# Antibody design against a bacterial DksA/TraR zinc finger protein

The target, a DksA/TraR C4-type domain-containing protein, or possibly one domain of it: MAAMDKNKLVHFTKKLLTEYERVQKELGYLQTDIAELEGTSLVTEYEEKSSIEEQKDYILNFLTHDAAELKEIQLALQKTLDGTYGICERCGQTIEEDRLEAVPTGRYCKKCEEELEKEQR

The starting antibody Fv: VH: QVQLQESGPGLVKPSETLSLTCTVSGGSIDFYSWSWIRQPPGKGLEWIGYIDYGENTNYNPSLKSRVTISVDTAKNQFSLNLNSVTAADTAVYYCARVQVWSDEDDDFGFIIYVWGQGTPVTVSS VL: DIVMTQSPLSLPVTPGEPASMSCRSSQSLVDSDGFNILDWYLQKPGQSPQLLIYLGSLQASGVSDRFSGSGSGTNFTLKISRVEAEDVGVYYCMQSLHGTGTFGPGTKVDIK

In silico complex, binder last:
């Protein structure tokens, strides 16, 4: 199993941690926003409830995206601890560094990503 | 599923050298960092030191003059030598795998995320 | 040197209820990138320690969502949202800023 250079591994770990904190903070704000809207819905006149439900749907879409992103970051962070970060999950080869720079949670190398896209067509 | 097992003598005489070995199984010793931690009977944990895969070492300042941590990649083992022991060195000794952050700045640390089972060592005449 | 303290040193708990403990450092544990270099470990009776929380708030693999870490700088908190019998043990915080590790004295959690 080829290990990533120590300096490169630390670089990507810090990128992942920074993104984790950003997403976790945003998720916390969105959860607070939902709680406030639900409190307002309990005391709001009937005619205004449809507008509140639209706002809730908007926020829930962001919550779903942030929860999925946080999970991807958590899985990538676990790989940095167990020594598998940067290894393509399909072919076992090293993922290109420029791909990881763009998407630190990336799971596949360029070749395998293209193959997976073709299979889904 | 890496596993760590400490081995060595359970009894050491005062003024002698305590030598312990940690055997790594289920994974390679290369490209990881390794640490020793101890716990005197009925007391808390004390970090002893680590060695990273670049062979840089970092030791607890209170033990630094007596401690050597080394790696034997051929045997997939790493070791602790603690010189000139006294009764105060009586403890359970744990080996561990750690993740060490970069030291390009003064700001770095480590995480102890795989622990051995521990081996008791008594220092007594 | 960084001095670590924990309170309380003994924490009697009731299963099903929340529990909270704190860890304090004599110096800020924030690194140059803004991360808190503070971890939490649990040592259950007769067992080796295990990592619970790292970098102040990140859960280790396999750790229940009942455990959460918070705080920054010099003051950190570990919370258990609902205590279970298997949570008994000693909880240690540890700093490793600047590459040398210091454990706190531990908080011993026992069932009342």
């Amino acid at each position: 199993m080829a290990a990533m250079d120590k300096n490169k591994l630390v670089h990507f770990t810090k990128k992942l941690l920074t993104e984790y904190e950003r997403v976790q903070k945003e998720l916390g704000y969105l959860q607070t926003d939902i709680a406030e809207l639900e409190g307002t819905s309990l005391v709001t006149e009937y005619e205004e409830k449809s507008s509140i439900e639209e706002q809730k749907d908007y926020i829930l879409n962001f919550l779903t995206h942030d929860a999925a992103e946080l999970k991807e970051i958590q899985l990538a962070l676990q790989k940095t601890l167990d020594g598998t970060y940067g290894i393509c999950e399909r072919c076992g080869q090293t993922i290109e560094e420029d791909r990881l720079e763009a998407v630190p949670t990336g799971r596949y190398c360029k070749k395998c990503e293209e193959e997976l896209e073709k299979e889904q067509r | 599923q890496v596993q760590l097992q400490e081995s060595g003598p359970g009894l050491v005489k005062p003024s002698e050298t305590l030598s312990l070995t940690c055997t790594v199984s289920g994974g390679s010793i290369d490209f990881y960092s390794w640490s020793w931690i101890r716990q005197p009977p009925g007391k808390g944990l004390e970090w002893i030191g680590y060695i990273d895969y670049g062979e840089n070492t970092n030791y607890n300042p209170s033990l630094k003059s007596r401690v050597t941590i080394s790696v034997d990649t051929a045997k997939n083992q790493f070791s602790l030598n603690l010189n000139s022991v006294t009764a105060a060195d009586t403890a359970v000794y744990y080996c561990a795998r750690v993740q060490v952050w970069s030291d390009e700045d003064d700001d770095f640390g480590f995480i102890i995320y795989v622990w051995g089972q521990g081996t008791p060592v008594t220092v007594s005449s | 040197d960084i001095v670590m303290t924990q309170s309380p040193l003994s924490l009697p708990v009731t299963p099903g209820e929340p529990a909270s403990m704190s860890c304090r450092s004599s110096q800020s544990l924030v690194d140059s990138d803004g991360f808190n270099i503070l971890d939490w470990y649990l040592q259950k009776p007769g067992q080796s320690p295990q990592l619970l929380i790292y970098l102040g708030s990140l859960q280790a693999s396999g750790v229940s969502d009942r455990f959460s870490g918070s705080g920054s700088g010099t003051n950190f908190t570990l919370k258990i949202s609902r205590v279970e019998a298997e949570d008994v043990g000693v909880y240690y915080c540890m700093q490793s800023l600047h590459g040398t590790g210091t454990f706190g004295p531990g908080t011993k959690v026992d069932i009342k």

The site spans two helical stretches of the target, Lys6 to Glu21 and Gln74 to Asp82, plus the loop residues Met4, Asp5 and Gly83. Antibody residues carry H: (heavy) or L: (light) and are numbered sequentially along each chain; unprefixed residues are the target's.

Every structure and binding outcome here is a computer prediction, not a measurement. Each design is built on and compared with the baseline, the best design so far. The starting antibody has no reliably modelled position on the target.

## 1. H:V100L

Lengthening H:Val100 in CDR-H3 to leucine gives a poorer predicted binder. Neither version is placed reliably, so contacts cannot tell us why. Valine stays.

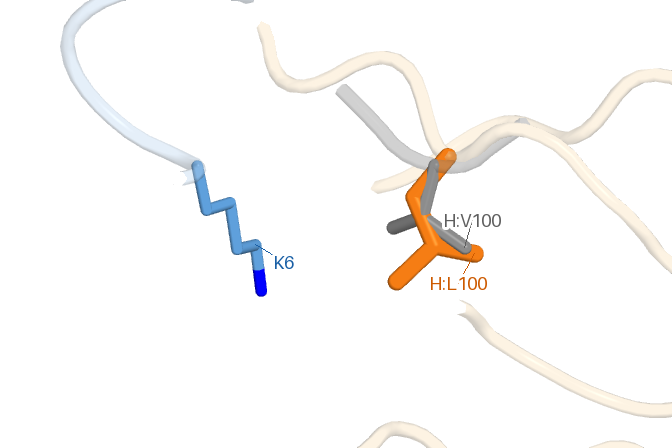
H:V100L near target Lys6, with the old side chain gray, the new one orange and target residues blue, as in the other close-ups. Each close-up shows one of several predicted models, with close polar atoms joined by dashes; the discussion ignores those that don't recur across predictions.

## 2. L:F35S

With serine replacing L:Phe35 in CDR-L1, the design is a poorer predicted binder. The swap removes an aromatic ring, but with both poses uncertain we cannot name a lost contact. It is dropped.

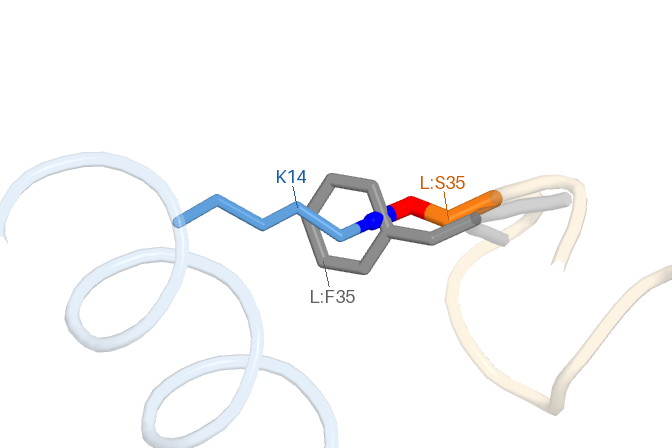
L:F35S near target Lys14, with the two designs superimposed.

## 3. L:L55V

Shortening L:Leu55 in CDR-L2 to valine makes a better predicted binder, which becomes the baseline. The antibody now takes a defined position, although L:Val55 itself has no consistent contact with the target. The benefit may be indirect, perhaps through the shape of the loop.

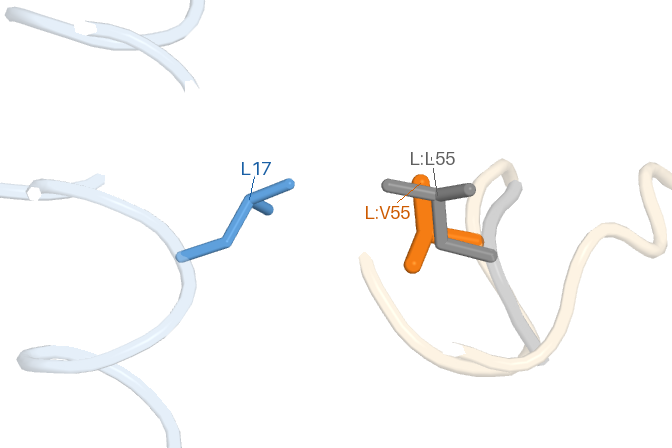
L:L55V with target Leu17.

## 4. H:R97L and L:F35Y

Together, these swaps in CDR-H3 and CDR-L1 yield a poorer predicted binder. In the baseline, H:Arg97 hydrogen-bonds to the backbone of Leu81, and L:Phe35 rests against Leu17 and Thr18. After the swaps, the pose is uncertain. A leucine side chain cannot make arginine's hydrogen bond, a plausible cost, but this design does not separate the two changes. Neither is kept.

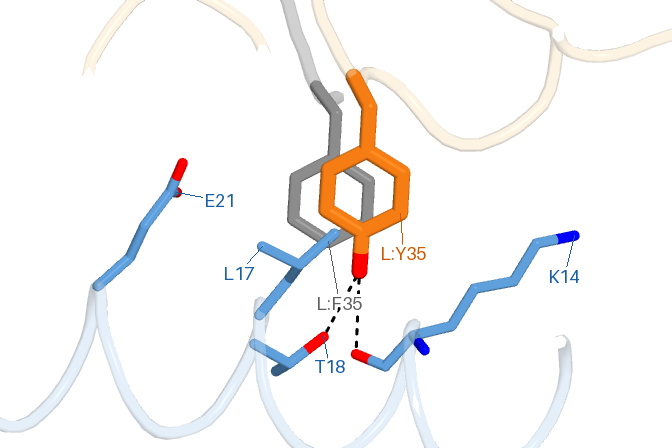
L:F35Y with target Lys14, Leu17, Thr18 and Glu21.

## 5. H:Q99I

Isoleucine in place of H:Gln99 in CDR-H3 produces a far poorer predicted binder. Glutamine lies against Leu81, whereas the isoleucine design cannot be placed with confidence. A hydrophobic neighbor evidently does not make every hydrophobic residue suitable: isoleucine may be too short, or branch too near the backbone. The baseline stands.

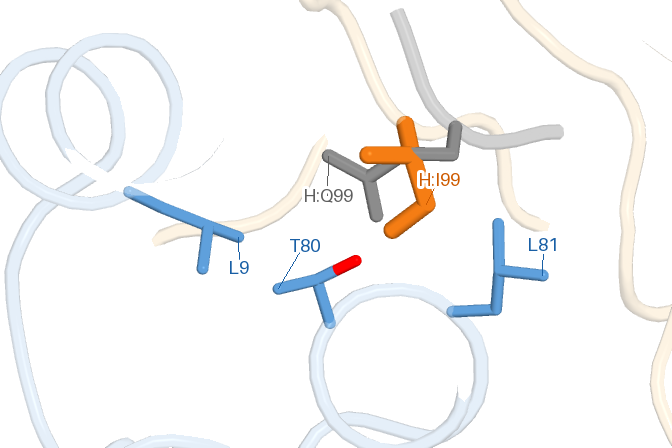
H:Q99I with target Leu9, Thr80 and Leu81.

## 6. H:Q99Y and H:Y113R

This pair of CDR-H3 swaps gives a better predicted binder, and both carry forward. Where glutamine meets only Leu81, H:Tyr99 also reaches Lys6, Leu9, Thr13 and Thr80, hydrogen-bonding to Thr13 and the Leu9 backbone. Its ring and hydroxyl appear well suited to bridging the two helices. The neighboring H:Val100 gains a backbone hydrogen bond to Lys6.

H:Arg113 keeps the old tyrosine's contact with Leu81 but trades hydrogen bonds to Gln78 and Asp82 for a salt bridge with Asp82. Both swaps make chemical sense, and neither can take sole credit.

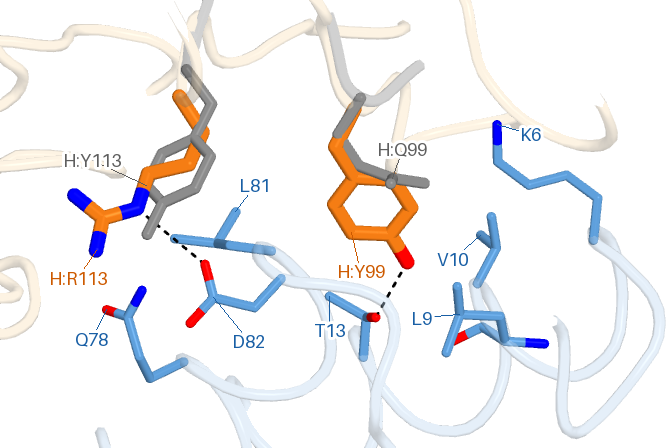
H:Q99Y and H:Y113R with target Lys6, Leu9, Val10, Thr13, Gln78, Leu81 and Asp82.

## 7. H:I111L

Exchanging H:Ile111 in CDR-H3 for its isomer leucine leaves a far poorer predicted binder. Isoleucine sits against Leu81; with leucine, the pose becomes unreliable. Since the two are equal in size and similarly hydrophobic, side-chain shape probably matters here. Isoleucine is retained.

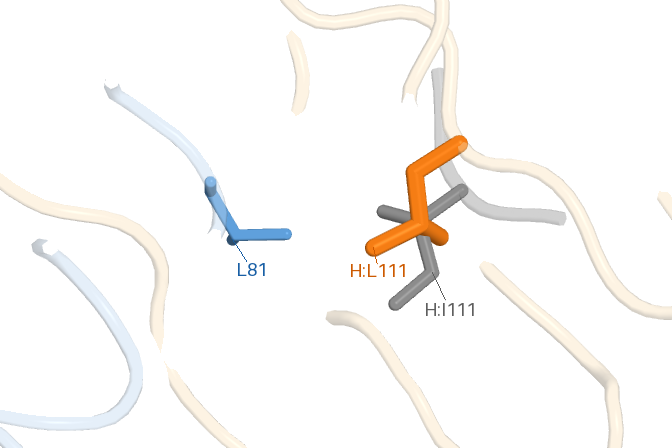
H:I111L with target Leu81.

## 8. L:Q59R

Arginine at L:Gln59 in CDR-L2 makes the design a better predicted binder and the new baseline. Both side chains only graze Gln74, so local contacts do not explain the gain. Elsewhere, H:Tyr32 acquires a hydrogen bond to the Thr80 backbone, which may reflect a small shift in how the antibody sits.

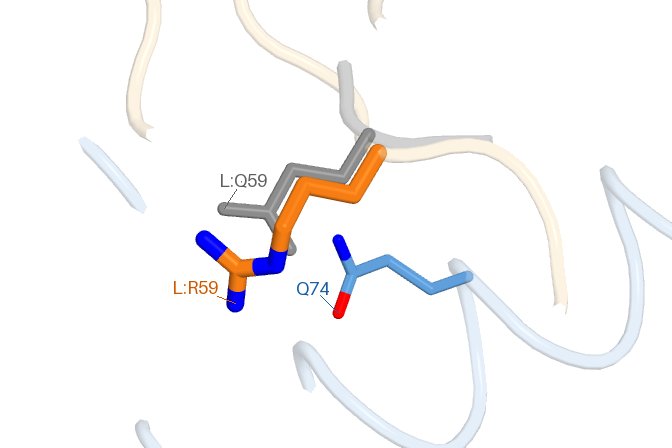
L:Q59R with target Gln74.

## 9. H:R97K

Replacing H:Arg97 with lysine results in a far poorer predicted binder. The hydrogen bond to the Leu81 backbone disappears, and lysine finds no lasting partner on the target. H:Tyr32 also loses its bond to Thr80. New contacts, H:Phe31 with Ala3 and a salt bridge from H:Asp52 to Lys6, do not compensate.

Positive charge alone seems insufficient. Arginine's reach and flat hydrogen-bonding group probably suit this helix end better than lysine or leucine, and it stays.

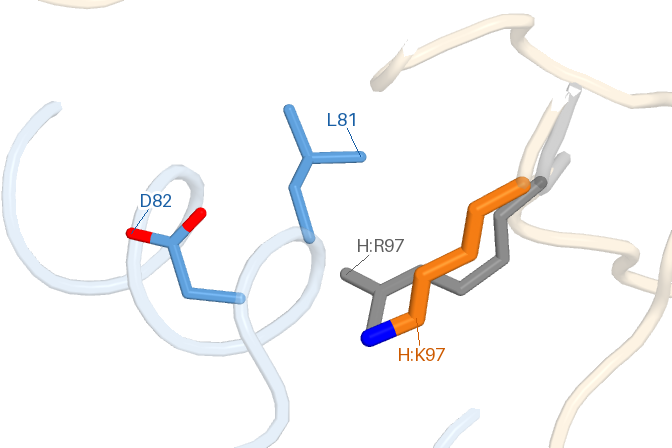
H:R97K with target Leu81 and Asp82.

## 10. H:D103Y and L:F35W

Larger aromatic residues in CDR-H3 and CDR-L1 make a far poorer predicted binder. H:Asp103 forms a salt bridge with Lys14, while its tyrosine replacement just brushes Asn7 and Val10. L:Trp35 keeps phenylalanine's contact with Leu17 but meets Glu21 instead of Thr18.

Further away, H:Tyr99 loses its contact with Thr80 and its bond to the Leu9 backbone, and H:Tyr32 loses its bond to Thr80. Lost charge pairing, added bulk or both could be responsible. Both swaps are discarded.

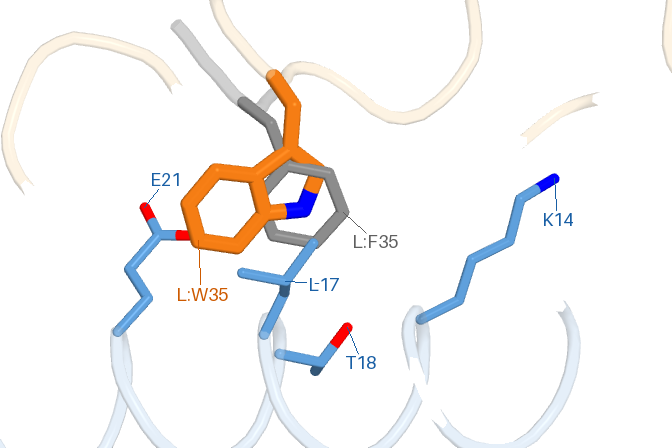
L:F35W with target Lys14, Leu17, Thr18 and Glu21.

## 11. H:D103P and L:Y54I

Combining proline in CDR-H3 with isoleucine in the light-chain framework gives a far poorer predicted binder. H:Pro103 lies against Val10 and Lys14 but cannot form aspartate's salt bridge. L:Ile54 scarcely reaches Leu81, which the tyrosine contacts well. New hydrogen bonds, from H:Arg113 to Gln78 and from the L:Arg59 backbone to Gln74, do not make up the difference. Either swap could be at fault, and the baseline is unchanged.

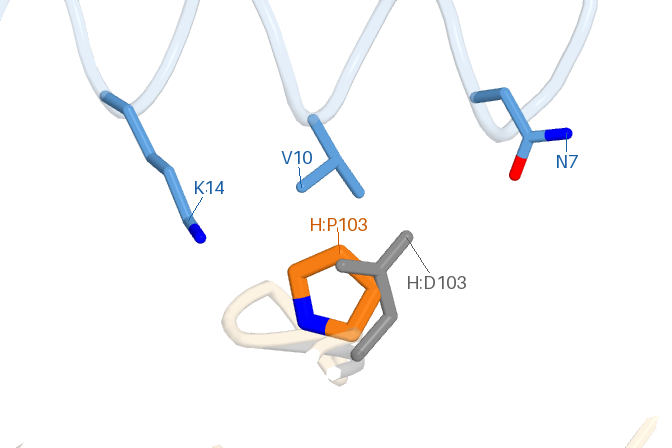
H:D103P with target Asn7, Val10 and Lys14.

## 12. L:Y54V

On its own, valine at L:Tyr54 is enough to make a far poorer predicted binder. The tyrosine's contact with Leu81 gives way to an uncertain pose. Together with the weak contact made by isoleucine, this suggests that short, branched side chains cannot fill the ring's space. Tyrosine remains.

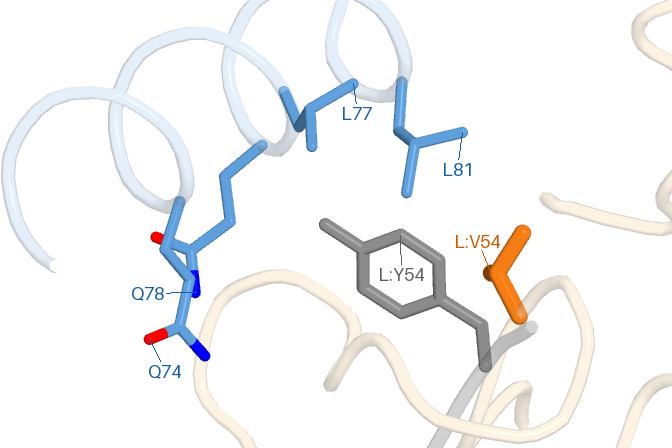
L:Y54V with target Gln74, Leu77, Gln78 and Leu81.

## 13. L:F35Y and L:A60L

A better predicted binder emerges from these swaps in CDR-L1 and CDR-L2, and both join the baseline. L:Tyr35 still lies against Leu17, and its added hydroxyl allows hydrogen bonding to the side chain and backbone of Thr18. L:Leu60 settles against Gln78, which the smaller alanine hardly reaches. H:Tyr99 also gains contact with Val10. This comparison alone cannot divide the credit.

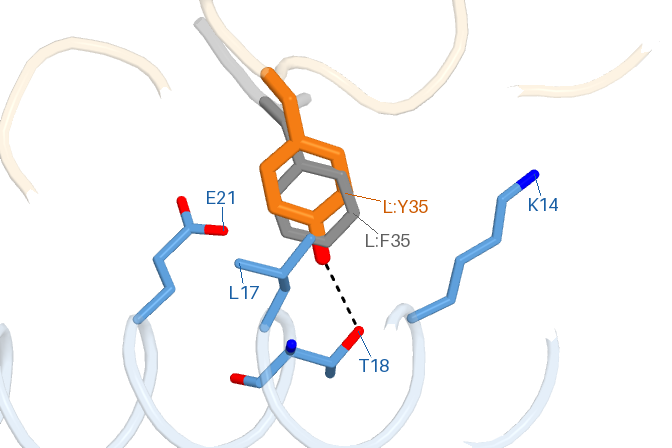
L:F35Y with target Lys14, Leu17, Thr18 and Glu21.

## 14. H:W101R

Swapping H:Trp101 in CDR-H3 for arginine creates a far poorer predicted binder. Tryptophan covers Thr13 and Leu17, while the arginine design has no dependable pose. A flexible, charged side chain is probably a bad substitute for a broad ring on this patch, especially beside the positive Lys14. Tryptophan is kept.

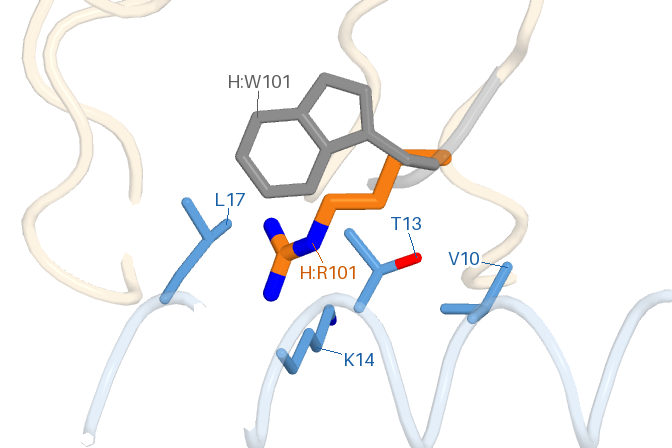
H:W101R with target Val10, Thr13, Lys14 and Leu17, with the two designs superimposed.

## 15. L:Y35F

Returning L:Tyr35 to phenylalanine gives an essentially equivalent predicted binder, so the baseline keeps tyrosine. The ring still meets Leu17, but hydrogen bonding to Thr18 goes, as does the contact of H:Phe31 with Asp5. The hydroxyl therefore seems to add little, which points to L:A60L as the likelier source of the gain in design 13.

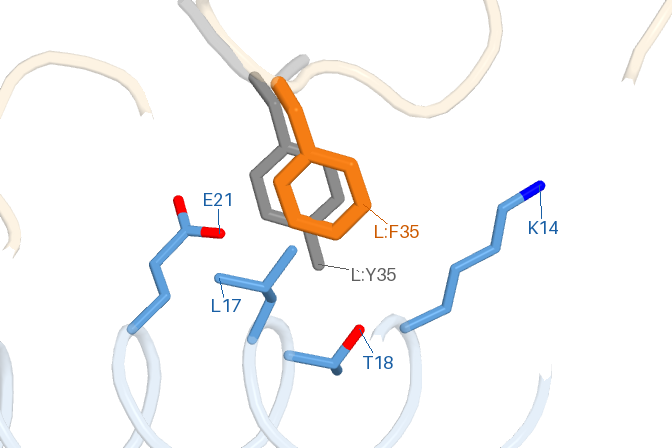
L:Y35F with target Lys14, Leu17, Thr18 and Glu21.

## The resulting antibody and what the target wants

The best overall is design 13: VH: QVQLQESGPGLVKPSETLSLTCTVSGGSIDFYSWSWIRQPPGKGLEWIGYIDYGENTNYNPSLKSRVTISVDTAKNQFSLNLNSVTAADTAVYYCARVYVWSDEDDDFGFIIRVWGQGTPVTVSS VL: DIVMTQSPLSLPVTPGEPASMSCRSSQSLVDSDGYNILDWYLQKPGQSPQLLIYVGSLRLSGVSDRFSGSGSGTNFTLKISRVEAEDVGVYYCMQSLHGTGTFGPGTKVDIK

It carries H:Q99Y, H:Y113R, L:F35Y, L:L55V, L:Q59R and L:A60L. It is a far better predicted binder than the start, with a confidently modelled interface.

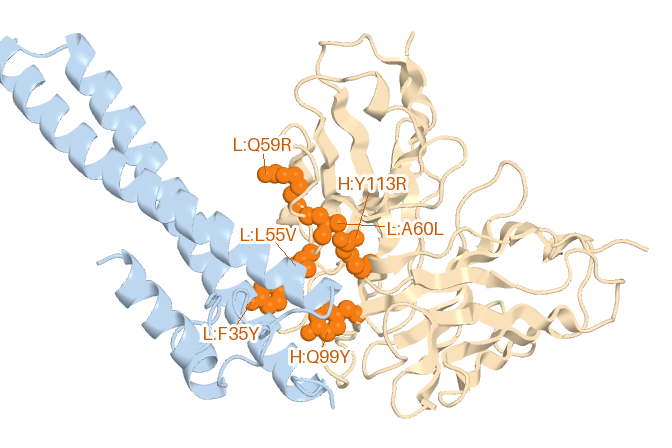
The final complex, with the target pale blue, the antibody pale orange and side chains that differ from the start as orange spheres.

The predictions favor enclosing Leu81 with closely fitting side chains: aromatic L:Tyr54 and H:Tyr99, branched H:Ile111, and H:Arg113, which also pairs with Asp82. The backbone at this helix end takes hydrogen bonds from H:Arg97 and H:Tyr32. Nearby, leucines suit the helix surface, with L:Leu60 on Gln78 and L:Leu58 between Leu77 and Tyr20, although the latter position is untested.

Along the other helix, the predictions favor rings: H:Tyr99 across Leu9 and Thr13, H:Trp101 over Thr13 and Leu17, and either tyrosine or phenylalanine at L:35. Lys14 attracts acidic partners, pairing with L:Asp33 in the final model. H:Asp103 seems worth keeping too, though it is never changed alone. Away from direct contact, valine is preferred to leucine at L:55, and arginine to glutamine at the peripheral L:59.

The predictions argue against shrinking the ring at L:54, putting arginine in place of H:Trp101, or using isoleucine at H:99. They also warn against assuming that similar residues are interchangeable: lysine for H:Arg97 and leucine for H:Ile111 both give far poorer predicted binders.